# Nanobody swaps against a DUF4397 domain-containing protein

The starting design was a nanobody (VHH) modelled against strands and loops of a DUF4397 domain-containing protein from Alphaproteobacteria, possibly a single domain of it.

Target: MTTLLPRDDDNTPNQPLRLKAGKAQSLSVTATSARNTTAFAADTRVIAVYATGPSFIRSGDSTVEAAATDHYLPGGTYLYLSLGQGKAGRDTHLAAIRVSADVTLYISEMA

Starting nanobody: QVQLQESGGGLVQPGGSLRLSCAASGTSLSEYGAGWYRQAPGKERELVASIDSDGRTAYAESVEGRFTISRDNVKNTLYLQMNSLKPEDTAMYYCRDYSYQSWGQGTQVTVSS

Here is the predicted structure of the unmutated complex.
Amino acid sequence: MTTLLPRDDDNTPNQPLRLKAGKAQSLSVTATSARNTTAFAADTRVIAVYATGPSFIRSGDSTVEAAATDHYLPGGTYLYLSLGQGKAGRDTHLAAIRVSADVTLYISEMA
Amino acid sequence: QVQLQESGGGLVQPGGSLRLSCAASGTSLSEYGAGWYRQAPGKERELVASIDSDGRTAYAESVEGRFTISRDNVKNTLYLQMNSLKPEDTAMYYCRDYSYQSWGQGTQVTVSS
């Protein structure tokens, strides 16, 4: 028995997320907020995030800064984040700051 | 229900010491770690000290050398030893649990002559 993909309102199969070629990057997460230098591609709606240890993260525009009051990301777990869309604006950057020890945070843009 | 109860705040003269406690229930402060934060009037809440699940600590530059975060895993309690207190340390101090990202109600620390 082959499992069918779920379908949207137009009876079109929902596509599984795919990695975008050339759209992997890493952040050095320290006591100072760091973010991706280049905005996520205009057609990217979802990113995958993985950190080697805990960090605080925030998404936003090209000026976003993470603070220790932001969202906690446990290390060793993939997190898939929507960048949002519509009139409220799409997030183009992800910022991170360490919890206690410096870590590396990996971002993959998805399609 | 996650509950975090801070205590140990009060009025102290410059150069004095206080020890803050945060007793936790409904969560484990050791599983993902915890931190102490503070908020002075008109200012944003800021991290003071954090301790992760492995016991590694970090401190805000303004308090390093004067404050010590520690955790008692048996009592599920987070501590902040505050020495050499300065008027600039006056703030409401909050405990934050990283497992459920919960905040306590805070304990006031006032450093004044």
């Amino acid at each position: 028995m082959t499992t069918l993909l779920p379908r949207d309102d137009d009876n079109t199969p929902n596509q599984p997320l795919r990695l975008k070629a050339g759209k992997a990057q890493s952040l050095s997460v320290t006591a100072t907020s760091a973010r991706n230098t280049t905005a996520f591609a205009a057609d990217t709606r979802v990113i995958a995030v993985y950190a080697t240890g805990p960090s605080f993260i925030r998404s936003g525009d090209s000026t976003v800064e993470a603070a220790a009051t932001d969202h906690y990301l446990p290390g060793g777990t993939y997190l898939y984040l929507s960048l949002g869309q519509g009139k409220a604006g799409r997030d183009t950057h992800l910022a991170a700051i360490r919890v206690s020890a410096d870590v590396t945070l990996y971002i993959s843009e998805m399609a | 229900q996650v509950q975090l109860q801070e205590s140990g705040g009060g009025l102290v003269q410059p150069g004095g010491s206080l020890r803050l406690s945060c007793a936790a229930s409904g969560t484990s402060l050791s599983e993902y770690g915890a931190g102490w934060y503070r908020q002075a009037p008109g200012k944003e809440r800021e991290l003071v000290a954090s301790i992760d699940s492995d016991g590694r600590t970090a401190y805000a530059e303004s308090v390093e050398g004067r404050f010590t975060i520690s955790r008692d895993n048996v009592k599920n309690t987070l501590y902040l030893q505050m020495n050499s207190l300065k008027p600039e340390d006056t703030a409401m101090y909050y405990c934050r649990d990283y497992s459920y990202q919960s905040w306590g109600q805070g304990t006031q620390v006032t450093v004044s002559s």

All structures and outcomes were computed rather than measured, with binding judged by how a structure prediction model scored each variant's interface. Numbering is sequential along each chain, not an antibody scheme.

The binder's framework residues Tyr37, Arg45 and Leu47 covered target Ala68 and Thr69, while its Arg96 hydrogen-bonded to the nearby target backbone. Binder Tyr32, Tyr98 and Gln101 gathered around target Tyr72, and CDR2 met the target loop from Val99 to Ala101.

## Aspartate 52 to serine, serine 99 to glutamate, tyrosine 100 to aspartate

This variant scored below the starting design and could not be placed reliably. Binder Asp52 in CDR2 had rested against target Ser100, whereas the two CDR3 residues had no steady partner. Either the shorter side chain at 52 or the added CDR3 charge could have been responsible.

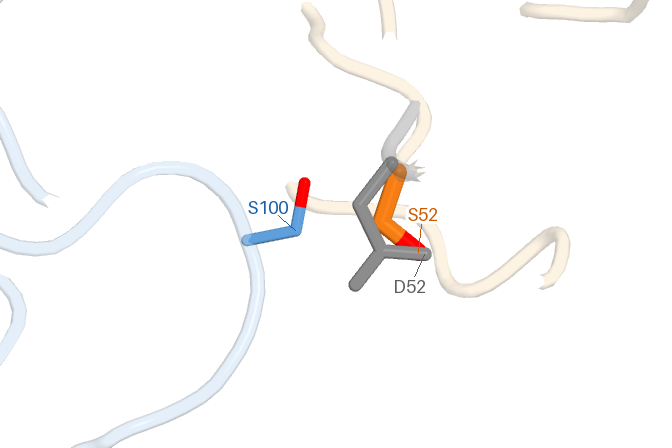
Aspartate 52 to serine near target Ser100, overlaid on the earlier pose, with the old side chain gray, the new orange and the target blue. Dashes in these pictures mark polar contacts in a single prediction; the text follows the consensus of the predictions, so the two can differ.

## Serine 50 to proline

The swap was predicted to boost binding greatly and became the running best. Ser50 in CDR2 had hydrogen-bonded to target Ser100 and the Val99 backbone. Proline gave up both bonds but lay against both residues. Binder Asp52 also lost its packing with Ser100, as did binder Tyr98 with Val99. These losses do not explain the gain; the ring may have stiffened CDR2 or better suited the nonpolar valine.

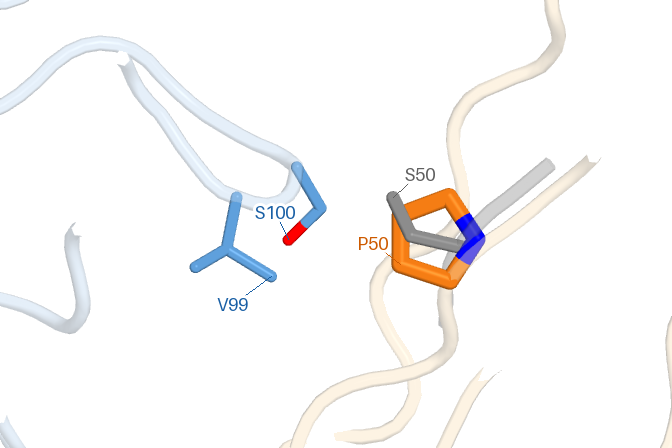
Serine 50 to proline beside target Val99 and Ser100.

## Tyrosine 98 to leucine, glutamine 101 to methionine

This CDR3 pair scored far below the running best, leaving the pose uncertain. Binder Tyr98 had contacted target Phe56 and Tyr72, and binder Gln101 had hydrogen-bonded to the Tyr72 backbone. An aromatic ring and a polar amide disappeared together, so their costs could not be separated.

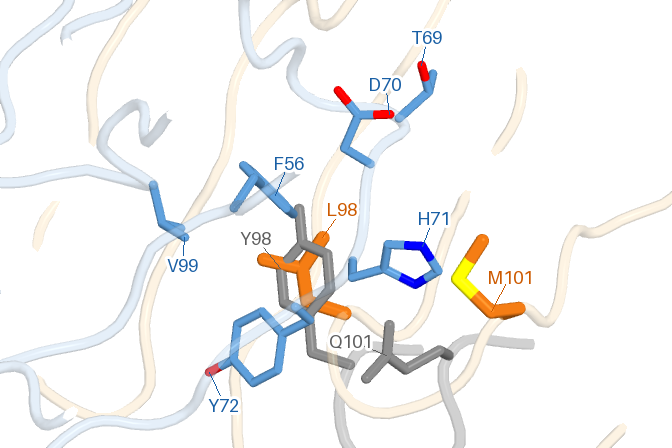
Tyrosine 98 to leucine and glutamine 101 to methionine near target Phe56, His71 and Tyr72.

## Tyrosine 32 to asparagine, arginine 56 to methionine, tyrosine 98 to valine

These swaps were expected to reduce affinity sharply, and no dependable pose emerged. Tyr32 in CDR1 had leaned on target Tyr72 and Pro74, while Arg56 in CDR2 only grazed target Ser100 and Ala101. Removing both binder rings from around Tyr72 plausibly left it poorly covered.

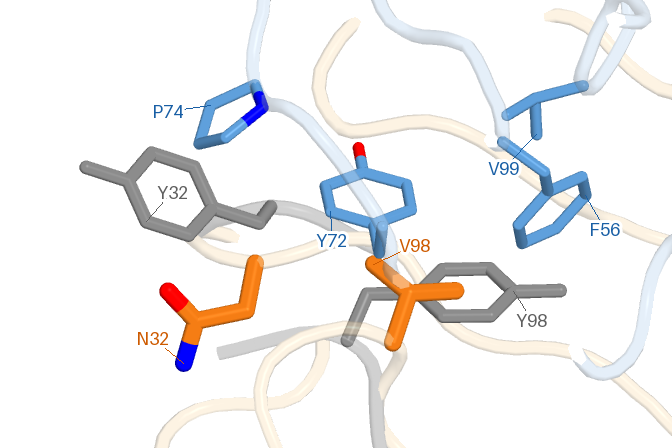
Tyrosine 98 to valine and tyrosine 32 to asparagine, overlaid near target Phe56, Tyr72 and Pro74.

## Arginine 96 to glutamate

Predicted binding fell steeply, with no trustworthy placement. Arg96 in CDR3 had hydrogen-bonded to the backbone of target Ala68 and Asp70. Glutamate cannot donate to backbone carbonyls, and its charge may also have repelled Asp70.

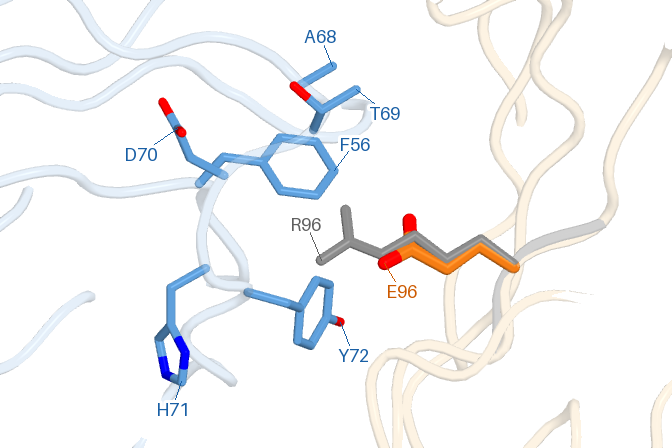
Arginine 96 to glutamate, overlaid near target Ala68 and Asp70.

## Tyrosine 32 to isoleucine, threonine 57 to serine, alanine 58 to tyrosine

The trio scored above the running best and replaced it. Binder Ile32 kept contact with target Tyr72 and Pro74, though the position's backbone hydrogen bond to Tyr72 was lost. In CDR2, position 57 lost a faint contact with target Ser100, and Tyr58 met that serine as alanine had. Binder Leu47 newly reached target Phe56, and binder Gln101 reached target His71, suggesting a resettling that no single swap could claim.

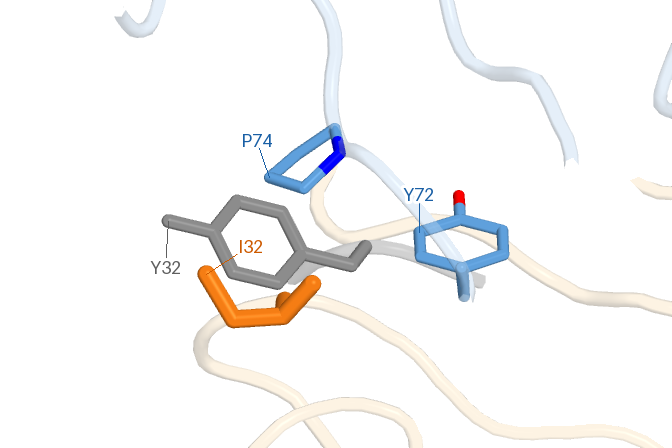
Tyrosine 32 to isoleucine beside target Tyr72 and Pro74.

## Serine 28 to leucine

Predicted binding was essentially unchanged, and the swap was not kept. Neither side chain at this CDR1 position steadily touched the target, so the added nonpolar surface probably had nothing to meet.

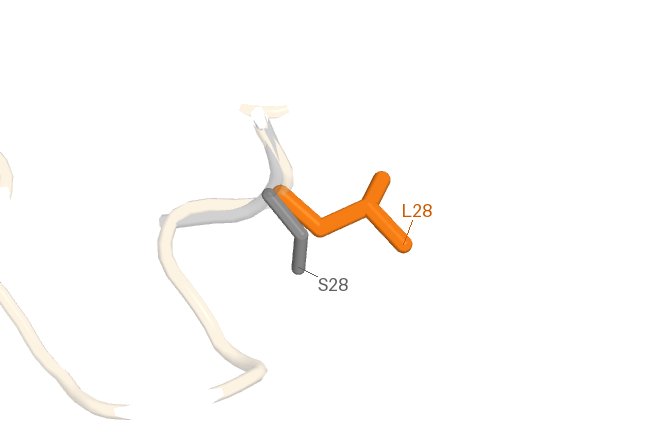
Serine 28 to leucine, with no target residue close enough to draw.

## Proline 50 to tyrosine, arginine 96 to asparagine, tyrosine 98 to tryptophan

Together these were predicted to diminish binding severely, and the pose was unresolved. Tyrosine may have crowded target Val99 where proline had fitted, and asparagine probably could not span target Ala68 and Asp70. Whether tryptophan alone would suit target Phe56 and Tyr72 remained unknown.

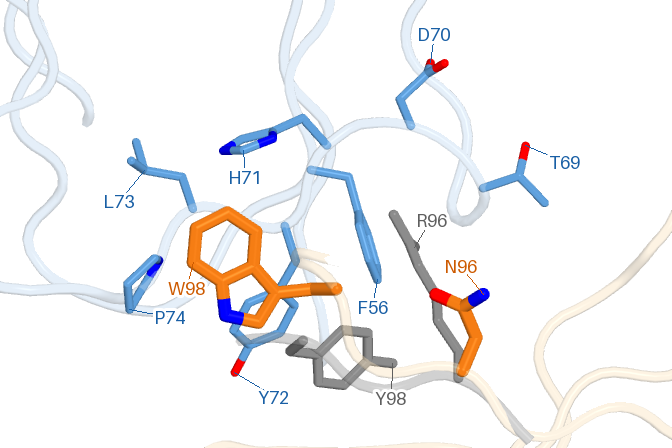
Tyrosine 98 to tryptophan and arginine 96 to asparagine, overlaid near target Phe56, Asp70 and Tyr72.

## Aspartate 52 to glutamate, tyrosine 58 to tryptophan

The variant scored below the running best. Binder Asp52 had only brushed target Tyr72, whereas glutamate hydrogen-bonded to target Ser100. Binder Trp58 kept the Ser100 contact and added packing against target Val99 and a bond to its backbone. The richer contacts did not explain the decline, though the extra bulk may have strained the fit.

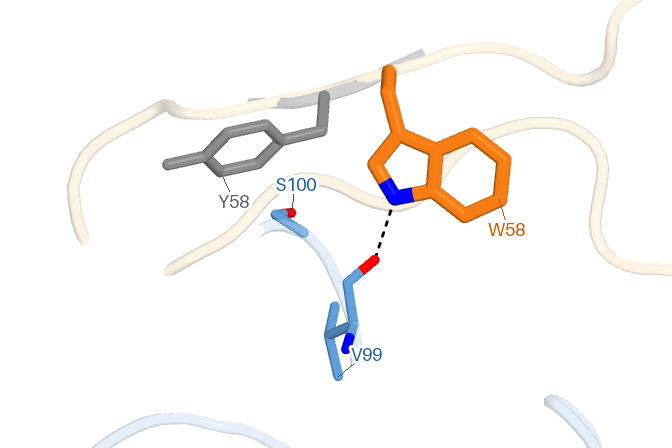
Tyrosine 58 to tryptophan beside target Val99 and Ser100.

## Isoleucine 32 to glycine, tyrosine 58 to alanine

This pair was expected to enhance affinity and became the running best, retaining Pro50 and Ser57. Binder Gly32 scarcely reached target Tyr72, the restored Ala58 still met target Ser100, and binder Leu47 left target Phe56. Meanwhile, binder Asp52 settled against target Pro54 and Val99 and hydrogen-bonded to Ser100. One or both smaller residues may have let CDR2 sit closer.

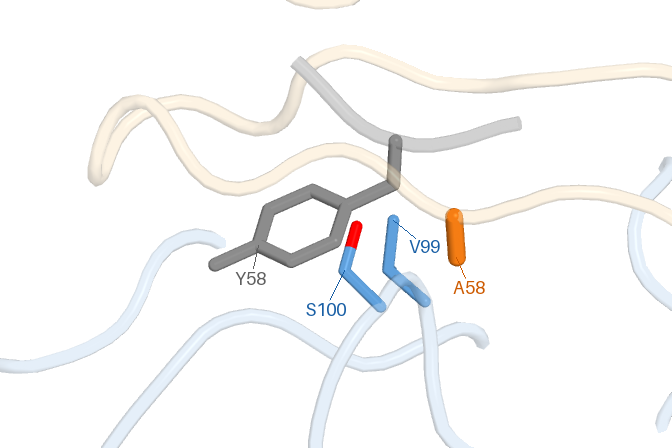
Tyrosine 58 to alanine beside target Val99 and Ser100.

## Aspartate 52 to serine, serine 57 to threonine

Expected affinity dropped far below that of the running best. Binder Ser52 only skimmed target Pro54 and Ser100, losing aspartate's hydrogen bond and packing. Binder position 57 grazed Ser100 either way, making 52 the likelier, though unproven, cause.

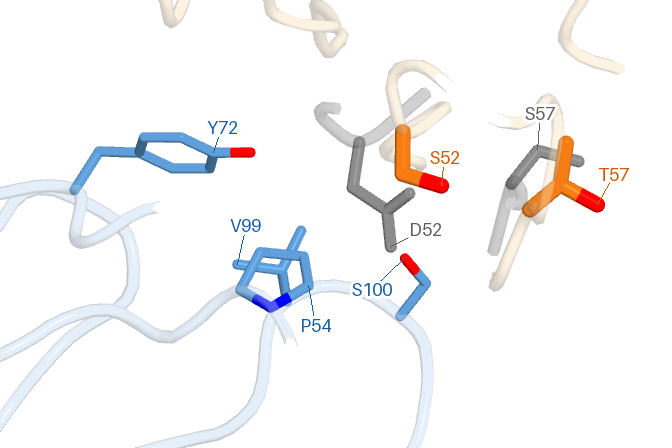
Aspartate 52 to serine and serine 57 to threonine near target Pro54, Val99 and Ser100.

## Tyrosine 98 to valine

Alone, this swap scored far below the running best and gave no reliable pose. Valine is hydrophobic but short, and probably could not bridge target Phe56 and Tyr72 as the broad ring had.

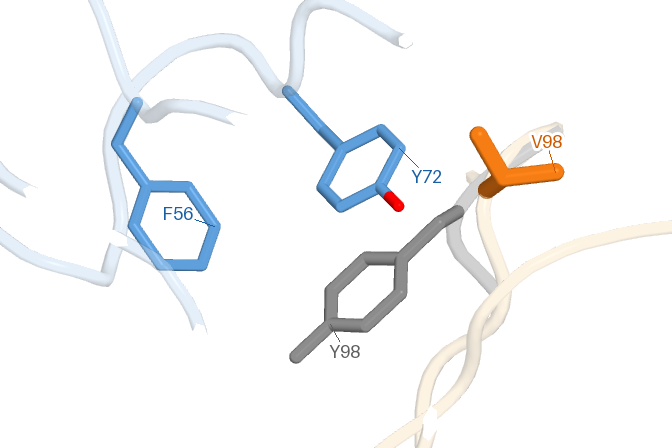
Tyrosine 98 to valine, overlaid near target Phe56 and Tyr72.

## Aspartate 52 to asparagine

The change was predicted to diminish binding greatly, leaving the placement in doubt. Asparagine is nearly aspartate's size, which suggested that the site at target Pro54, Val99 and Ser100 favored the carboxylate's charge or its paired hydrogen-bond acceptors.

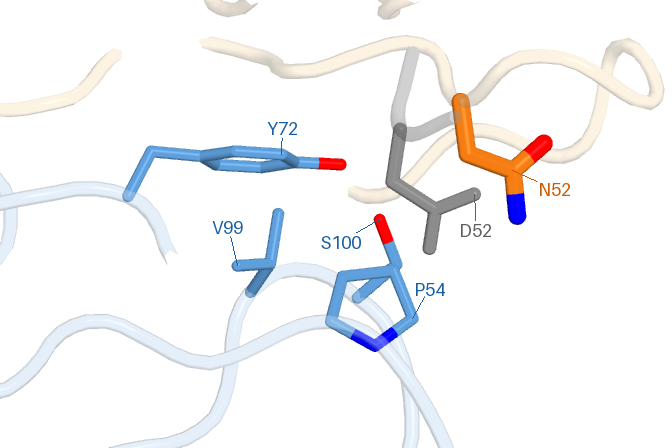
Aspartate 52 to asparagine, overlaid near target Pro54, Val99 and Ser100.

## Serine 53 to threonine, aspartate 54 to threonine, tyrosine 98 to arginine

A large loss of affinity was expected, and no clear pose was found. In CDR2, Ser53 had hydrogen-bonded to target Tyr72 through both backbone and side chain, while Asp54 touched target Pro54. Branched threonines may have disturbed that fit, although losing the binder's Tyr98 ring might have sufficed.

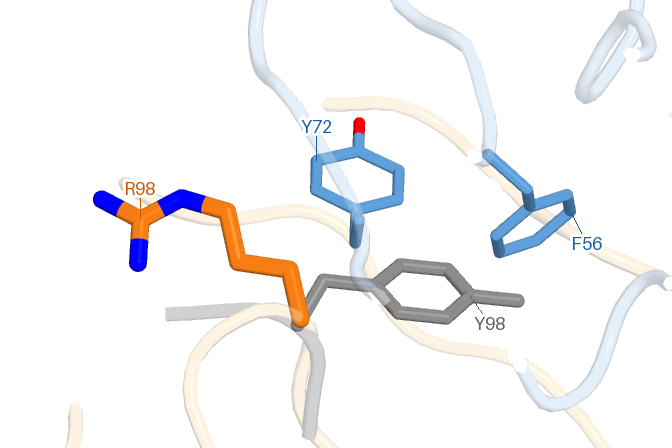
Tyrosine 98 to arginine, overlaid near target Phe56 and Tyr72.

## Aspartate 52 to lysine

Lysine scored far below the running best, without a dependable pose. Long and positive, it probably matched neither the space beside target Pro54 and Val99 nor aspartate's hydrogen bond with target Ser100.

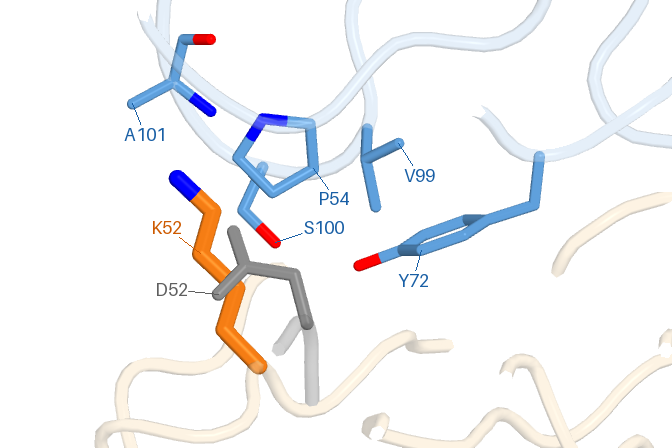
Aspartate 52 to lysine, overlaid near target Pro54, Val99 and Ser100.

## Arginine 56 to lysine, serine 57 to phenylalanine, tyrosine 98 to arginine

These swaps were expected to reduce affinity heavily, and the pose was uncertain. Binder Arg56 had bonded to target Ser100 through its backbone, which lysine could in principle preserve, and binder Ser57 had made only glancing contact. Putting a charge in place of the ring against target Phe56 and Tyr72 was a plausible cause, but was not isolated.

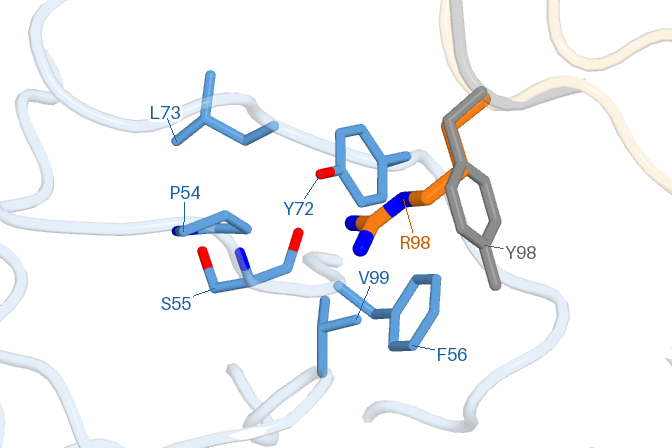
Tyrosine 98 to arginine, overlaid near target Phe56, Tyr72 and Val99.

## The overall best and what this target wants

The best design carried tyrosine 32 to glycine, serine 50 to proline and threonine 57 to serine. It scored far above the start, with a confidently predicted interface.

Final nanobody: QVQLQESGGGLVQPGGSLRLSCAASGTSLSEGGAGWYRQAPGKERELVAPIDSDGRSAYAESVEGRFTISRDNVKNTLYLQMNSLKPEDTAMYYCRDYSYQSWGQGTQVTVSS

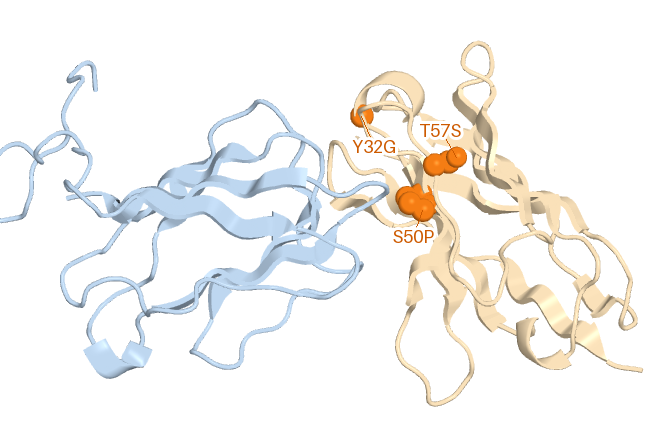
The final complex, with the target pale blue, the binder pale orange and side chains that differ from the start as orange spheres.

The predictions favored a binder with an aromatic Tyr98 across target Phe56 and Tyr72, and a long hydrogen-bond donor, Arg96, at the backbone of target Ala68 and Asp70. Against target Val99 and Ser100, they favored a compact CDR2 with rigid Pro50 and the short carboxylate of Asp52. Small residues at binder positions 32 and 58 were preferred as a pair. Binder Ser53 and Gln101 supplied polar bonds to target Tyr72, and framework Tyr37, Arg45, Leu47 and Trp103 covered target Ala68 and Thr69, though none of these was tested alone.

The predictions argued against removing the binder's ring at 98, reversing its charge at 96, or replacing its Asp52, even with a near match. Extra bulk and extra hydrogen bonds in CDR2 did not guarantee better predicted binding.